The binder covers a patch of immunity protein 22, from a *Pseudomonas* polymorphic toxin system, that spans short helices, an acidic stretch of strand and a neighboring loop.

Target sequence: MGSNKIVSIWTANTNWEPSTLRDVMSPEHSDDGDFLGSEFSEAFSLGFIDDDTVEADKIEPTNSLIDAIDGCSYDFDIASDMKNKNTPLTEAPIDTIVAIYDYSFSGTPKTTKIRNNLFTYRGRFEYQ

Starting binder, a 63-residue minibinder: MTLKEIEKEFKKEYEKQKDKKPPLEILLEMKEKFKDNPAGRELFDDIKASGRSPKRYFEKLAQ

The predicted pose of the binder on its target:
């Protein structure tokens, strides 16, 4: 069914370099080409993730999710849905955004540690 | 084609399509177009390794 119009969003405050974020997001595969996961996908128990559907970035610190997704490819559509849902400001500044398109996260776990930094699931949003 | 020539093609295609498609779609189409070119695969790997989103990549390229 048309669930491929959903994006799942996570945030963090890591003070990492962008290359560290990429290392955390980077998928590994077996010698036979089987998906083994990434640090991120294992931390949230995501299962298979198509890396082509992932956008991750370091951003200027903000408490606003709408500001955080400004660099995402479907930012206007996501922001519109965030506004329609009255998405709250974050409790602490965030400097990292992770978007996975066409993937509907269960919501559990909501927060987990990756390399001793907390990543938090912020919700599912419509983007087309 | 060289990496610089492929970058030029990425910029050209982005300017052509930026009002029609999101940056991620444009990037993935360019990945497919150059998938059999080692320099193209190298460029895509460099873009991913930057840790920046496709939108930020194209904004930088347009400067």
């Amino acid at each position: 069914m048309g669930s491929n119009k959903i994006v799942s969003i996570w945030t963090a405050n890591t003070n990492w370099e962008p290359s560290t974020l990429r290392d955390v997001m980077s998928p590994e595969h077996s010698d036979d080409g089987d998906f083994l996961g990434s640090e991120f996908s294992e931390a949230f128990s995501l299962g298979f993730i198509d890396d082509d559907t992932v956008e991750a970035d370091k951003i200027e610190p903000t408490n606003s999710l709408i500001d955080a997704i400004d660099g995402c490819s479907y930012d206007f559509d996501i922001a519109s849905d965030m506004k329609n849902k009255n998405t709250p400001l974050t409790e602490a500044p965030i400097d990292t955004i992770v978007a996975i398109y066409d993937y509907s996260f269960s919501g559990t776990p909501k927060t987990t540690k990756i390399r001793n930094n907390l990543f938090t699931y912020r919700g599912r949003f419509e983007y087309q | 084609m060289t990496l610089k020539e492929i970058e030029k093609e990425f910029k050209k295609e982005y300017e052509k399509q930026k009002d029609k498609k999101p940056p991620l779609e444009i990037l993935l189409e360019m990945k497919e177009k150059f998938k059999d070119n080692p320099a193209g695969r190298e460029l895509f790997d460099d873009i991913k390794a930057s840790g920046r989103s496709p939108k930020r990549y194209f904004e930088k390229l347009a400067q």

All structures and binding effects described here are computed, not measured. Each candidate is built on and compared with the template, the best design up to that point.

## Candidate 1: G51T + R52Y

In the binder loop between helices 3 and 4, G51 grazes the target around R22, while R52 contacts target P18 and forms a salt bridge with D57. Predicted engagement of the target intensifies greatly. Y52 lies against target R22, M25, S26 and V54, hydrogen-bonds to D51 and pairs backbones with A56; T51 only brushes R22. The ring's broad contact plausibly helps, although the substitutions are not separated. Both enter the template.

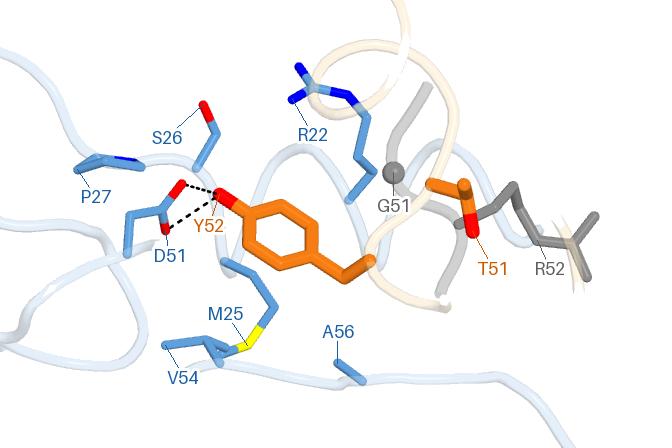
R52Y and G51T near target R22, M25, D51 and A56, with the old binder superposed on the new pose (old side chains gray, new orange, target residues blue). Here and below, any dashes link polar atoms that lie close in one sampled model; the description keeps to bonds found in a majority of the models.

## Candidate 2: P22A + S53F

Binder loop residues P22 and S53 rest against target S73/Y74 and D57, respectively. The model indicates severely impaired binding. A22 keeps its contacts and F53 reaches target G71, C72 and I97, but binder Y52 loses target D51. The bulky ring may disturb its neighbor, or alanine may loosen the other loop.

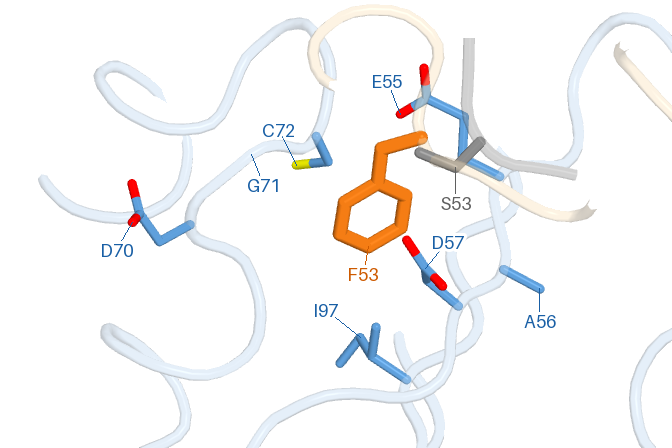
S53F beside target E55, D57, C72 and I97.

## Candidate 3: F44Y + K48R

On binder helix 3, F44 skims target D52, and K48 binds target D51 through a salt bridge and a backbone hydrogen bond. The modelled complex shows improved binding. The Y44 hydroxyl hydrogen-bonds to target D52, and R48 to the backbone of target D51, D52 and V54. Both add hydrogen-bond donors, which probably suits this oxygen-rich site. The template now carries G51T + R52Y + F44Y + K48R.

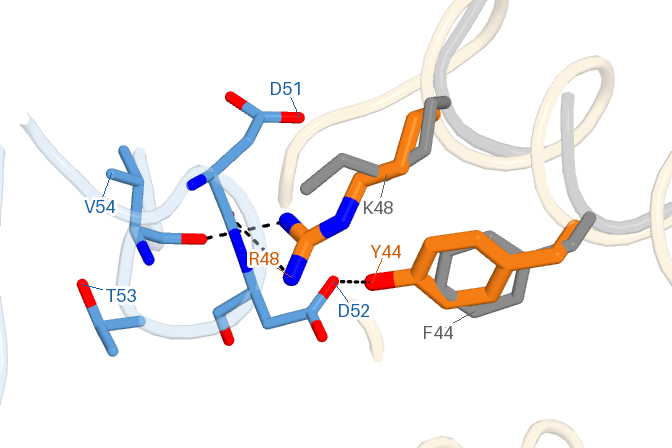
K48R and F44Y beside target D51, D52 and V54.

## Candidate 4: L28K + R48Q

L28, on binder helix 2, leans on target D52; R48 bonds to the adjoining target backbone. The predicted verdict is strongly unfavorable. No reliable bound arrangement emerges. Glutamine lacks arginine's reach and charge, and lysine replaces a nonpolar contact, so either could be responsible.

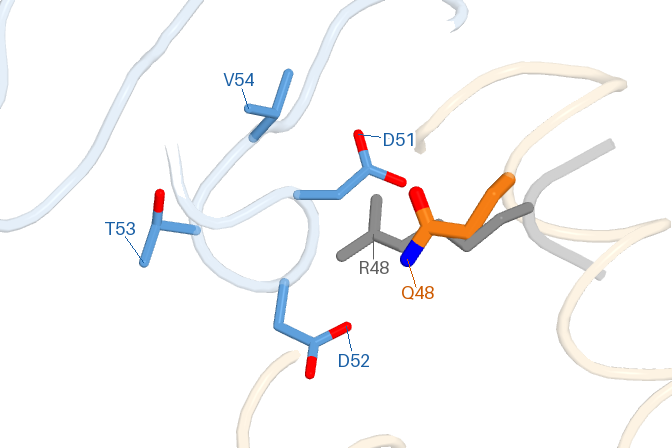
R48Q near target D51, D52 and V54.

## Candidate 5: L24Q + K31M

On binder helix 2, L24 contacts target Y101 and bonds through its backbone to S73, while K31 forms a salt bridge with target D52. Computed engagement wanes sharply, and the binder's placement becomes uncertain. Methionine cannot form the salt bridge, and glutamine may suit the aromatic neighbor less well than leucine.

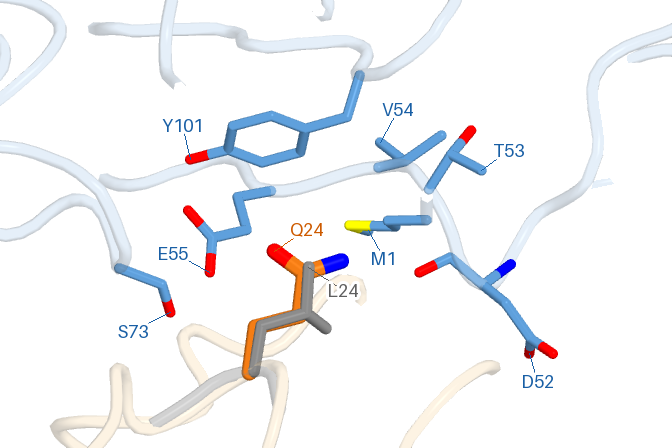
L24Q near target E55, S73 and Y101, with the variant superposed on the earlier pose.

## Candidate 6: L28I + K31A

Binder L28 and K31 both meet target D52, through close contact and charge pairing, respectively. The prediction is greatly impaired binding, with no dependable pose. Loss of the K31 charge is again a plausible cause, although β-branched isoleucine may also fit the helix poorly.

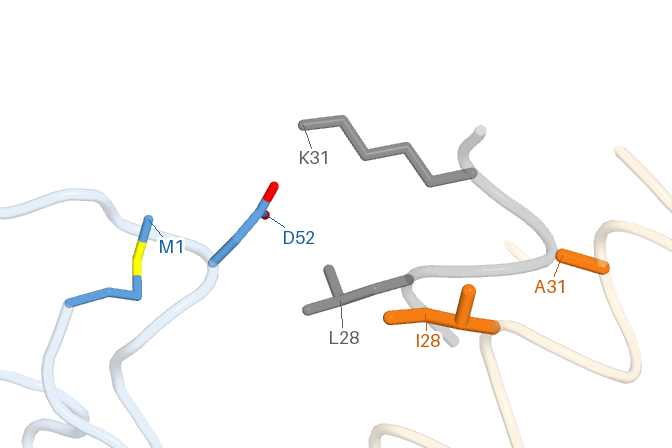
L28I and K31A near target M1 and D52.

## Candidate 7: Y44F + A49G

Binder Y44 hydrogen-bonds to target D52, and the backbone of neighboring helix residue A49 bonds to target R22. The complex is predicted to bind less well. G49 keeps its backbone bond, whereas F44 merely grazes target D52 and binder R48 loses that residue's backbone. Removal of the hydroxyl offers the simplest explanation, but the substitutions act together here.

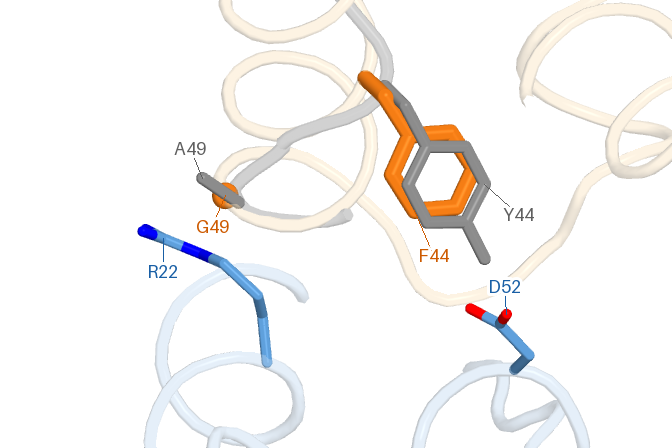
A49G and Y44F with target R22 and D52.

## Candidate 8: K31R + Y52R

Binder K31 pairs with target D52, while Y52 spans target R22, M25, D51 and A56. The computed verdict is highly unfavorable, and no trustworthy complex forms. Both arginines could in principle pair with acidic residues, so side-chain geometry may matter as well as charge.

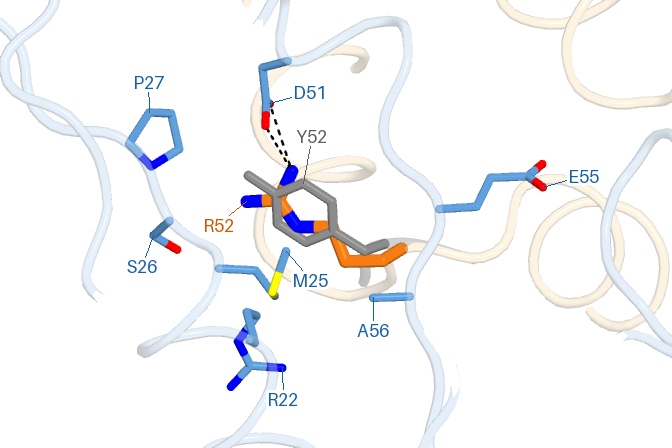
Y52R near target R22, M25, D51 and A56.

## Candidate 9: T51G + S53F

In the binder loop, T51 lightly touches target R22 and S53 contacts target D57. Modelled engagement falls steeply. F53 again extends toward target C72 and I97, the binder shifts, and its Y52 leaves target M25 and S26. Both F53 candidates disturb Y52, which suggests that the added ring comes at its neighbor's expense.

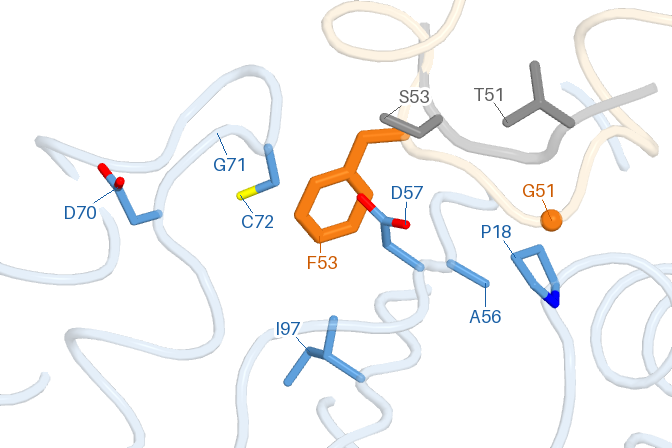
S53F and T51G with target P18, D57, C72 and I97.

## Candidate 10: K31R + K55G

Binder K31 bridges to target D52, and K55, on helix 4, lies against target G71. The model returns much weaker binding and cannot place the binder with confidence. Glycine removes a side-chain contact and may destabilize the helix. K31R, shared with candidate 8, could also contribute.

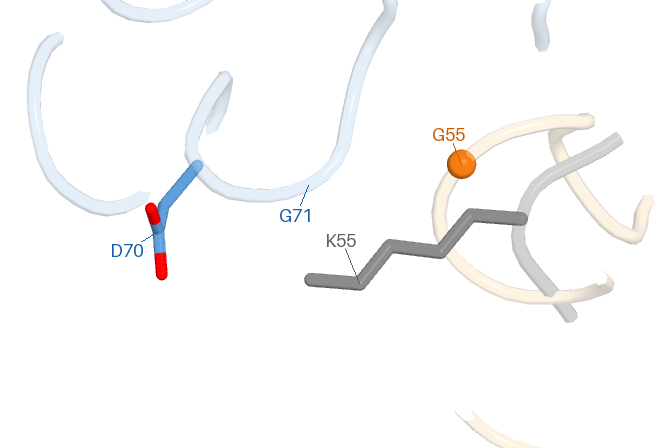
K55G near target D70 and G71.

## Candidate 11: L24M + E25R

Binder L24 contacts target S73 and Y101, and E25 both rests on and hydrogen-bonds to target Y74. The complex shows a large predicted loss of binding and has no well-defined pose. Arginine cannot accept a hydrogen bond as glutamate does, and flexible methionine may fit less snugly than leucine.

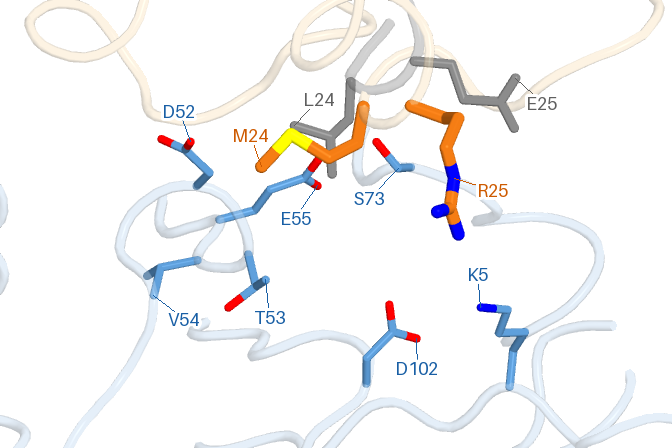
L24M and E25R near target E55, S73 and D102.

## Candidate 12: A49G + Y52L

Binder A49 makes a backbone bond to target R22, and Y52 reaches from that residue to target D51 and A56. The predicted verdict is markedly unfavorable. G49 retains its bond, but L52 finds no lasting partner, and binder S53 and R56 lose target D57. Leucine, shorter and nonpolar, apparently fails to hold this loop in place.

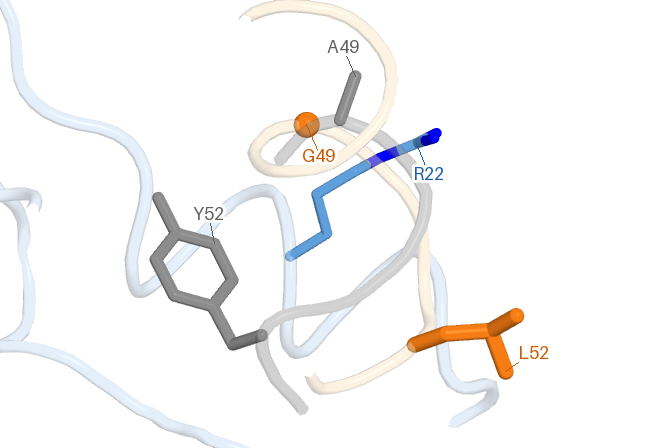
Y52L and A49G near target R22, with the old binder superposed on the new pose.

## Candidate 13: A49G + S53M

Binder A49 bonds to target R22 through its backbone, and S53 touches target D57. Predicted engagement persists essentially unchanged, and the template is retained. M53 spreads over target E55, A56, D57 and C72, perhaps flexing where phenylalanine cannot. The apparent tolerance of G49 points toward Y44F and Y52L as the liabilities in candidates 7 and 12, unless M53 masks a cost.

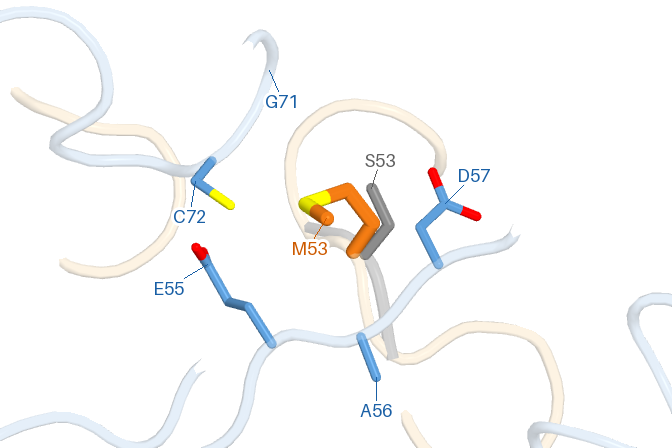
S53M beside target E55, A56, D57 and C72.

## Candidate 14: Y52F + R56F

The hydroxyl of binder Y52 bonds to target D51; R56, on helix 4, pairs with target D57 and bonds to the backbone of K58. Computed binding is heavily impaired. F52 preserves most ring contacts but loses target D51, and F56 makes no consistent contact. Either lost link to an aspartate could account for the decline.

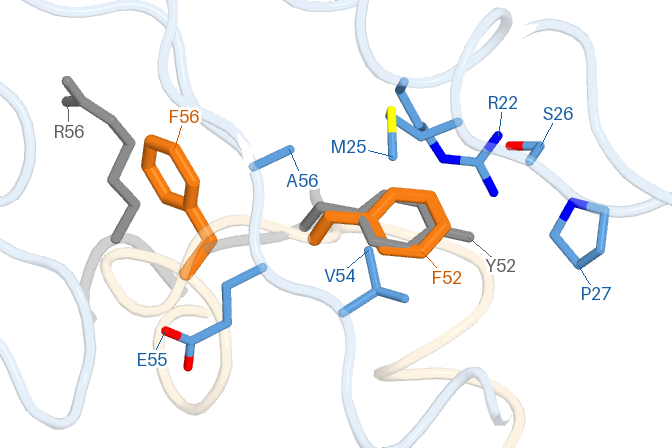
Y52F and R56F with target R22, M25, V54 and A56.

## Candidate 15: P23L + Y52K

P23, at the start of binder helix 2, contacts target S73, while Y52 covers target M25 and bonds to D51. The modelled complex binds about as well as the template, which stays in place. L23 only skims target S73. K52 forms a salt bridge with target D51 and keeps M25 and the A56 backbone pairing. A ring thus appears dispensable if a polar group reaches D51; the starting arginine engaged target D57 instead.

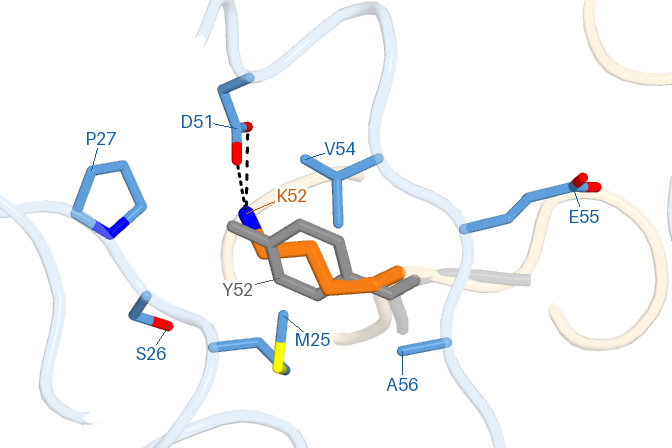
Y52K beside target M25, D51 and A56.

## Candidate 16: L24Y + A49D

Binder L24 sits against target Y101, and the A49 backbone bonds to target R22. The modelled verdict is decidedly unfavorable, with no credible docking. Tyrosine may be too large for the leucine site, and aspartate adds negative charge near an already acidic surface.

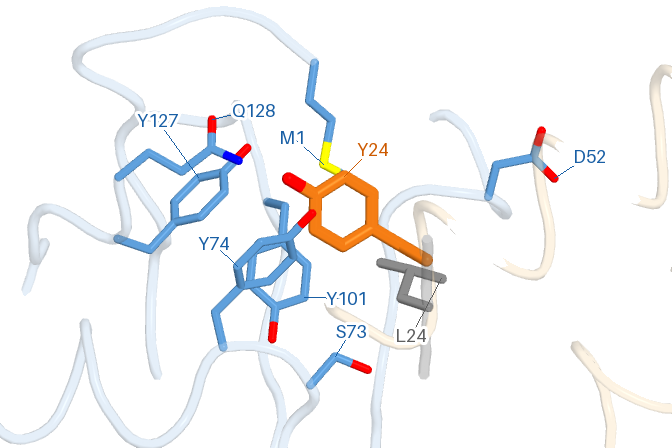
L24Y near target S73, Y74 and Y101, with the variant superposed on the earlier pose.

## Candidate 17: L24Q + E25D

Binder L24 and E25 engage target S73, Y101 and Y74. Predicted engagement drops substantially. Q24 keeps its contacts and adds a bond to the target D52 backbone, while D25 still hydrogen-bonds to Y74 but no longer lies against it. Binder R48 and R56 lose bonds elsewhere, suggesting a subtly altered fit, though the local contacts do not explain so large a decline.

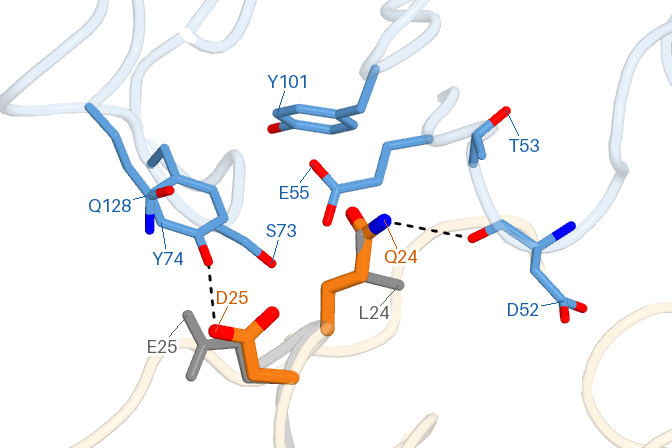
L24Q and E25D with target D52, S73, Y74 and Y101.

## Candidate 18: Y44H + K55Y

Binder Y44 hydrogen-bonds to target D52, and K55 contacts target G71. The model predicts far poorer binding. H44 and Y55 only graze these partners, and binder R48 loses the target D52 backbone, as it does with F44. Histidine is probably too short to replace the hydroxyl, while tyrosine removes a positive charge near target D70.

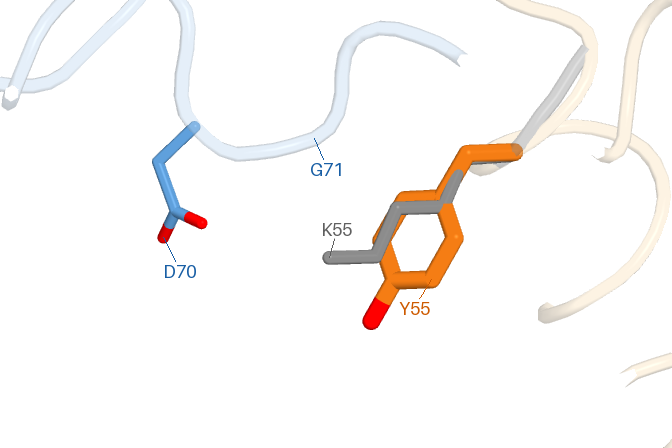
K55Y near target D70 and G71.

## The final design and what the target favors

The best design is candidate 3, which carries F44Y + K48R + G51T + R52Y. It has a confidently modelled interface and is predicted to bind far better than the starting binder.

Final sequence: MTLKEIEKEFKKEYEKQKDKKPPLEILLEMKEKFKDNPAGRELYDDIRASTYSPKRYFEKLAQ

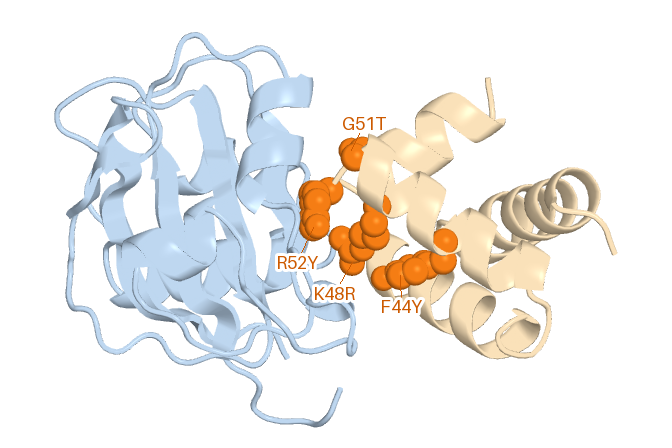
The final complex, with the target in pale blue, the binder in pale orange and side chains that differ from the start as orange spheres.

The predictions favor a binder that offers well-placed donors and positive charges to target D51, D52 and D57. Binder position 52 is best served by a long side chain that covers target M25 and reaches D51 with a polar tip: tyrosine, or apparently lysine. Binder Y44 and K31 engage the target D52 side chain, R48 the surrounding backbone, and R56 target D57. Binder L24, E25, L28 and K55 complete the interface against target Y101, Y74, D52 and G71, and every candidate that replaces one of them is predicted to bind much worse.

The predictions disfavor phenylalanine at binder position 53, purely nonpolar residues at 44, 52 or 56, and replacement of K31, even by arginine. L23, G49 and M53 appear tolerated without evident benefit. Because all substitutions come in pairs, these position-specific preferences remain inferences.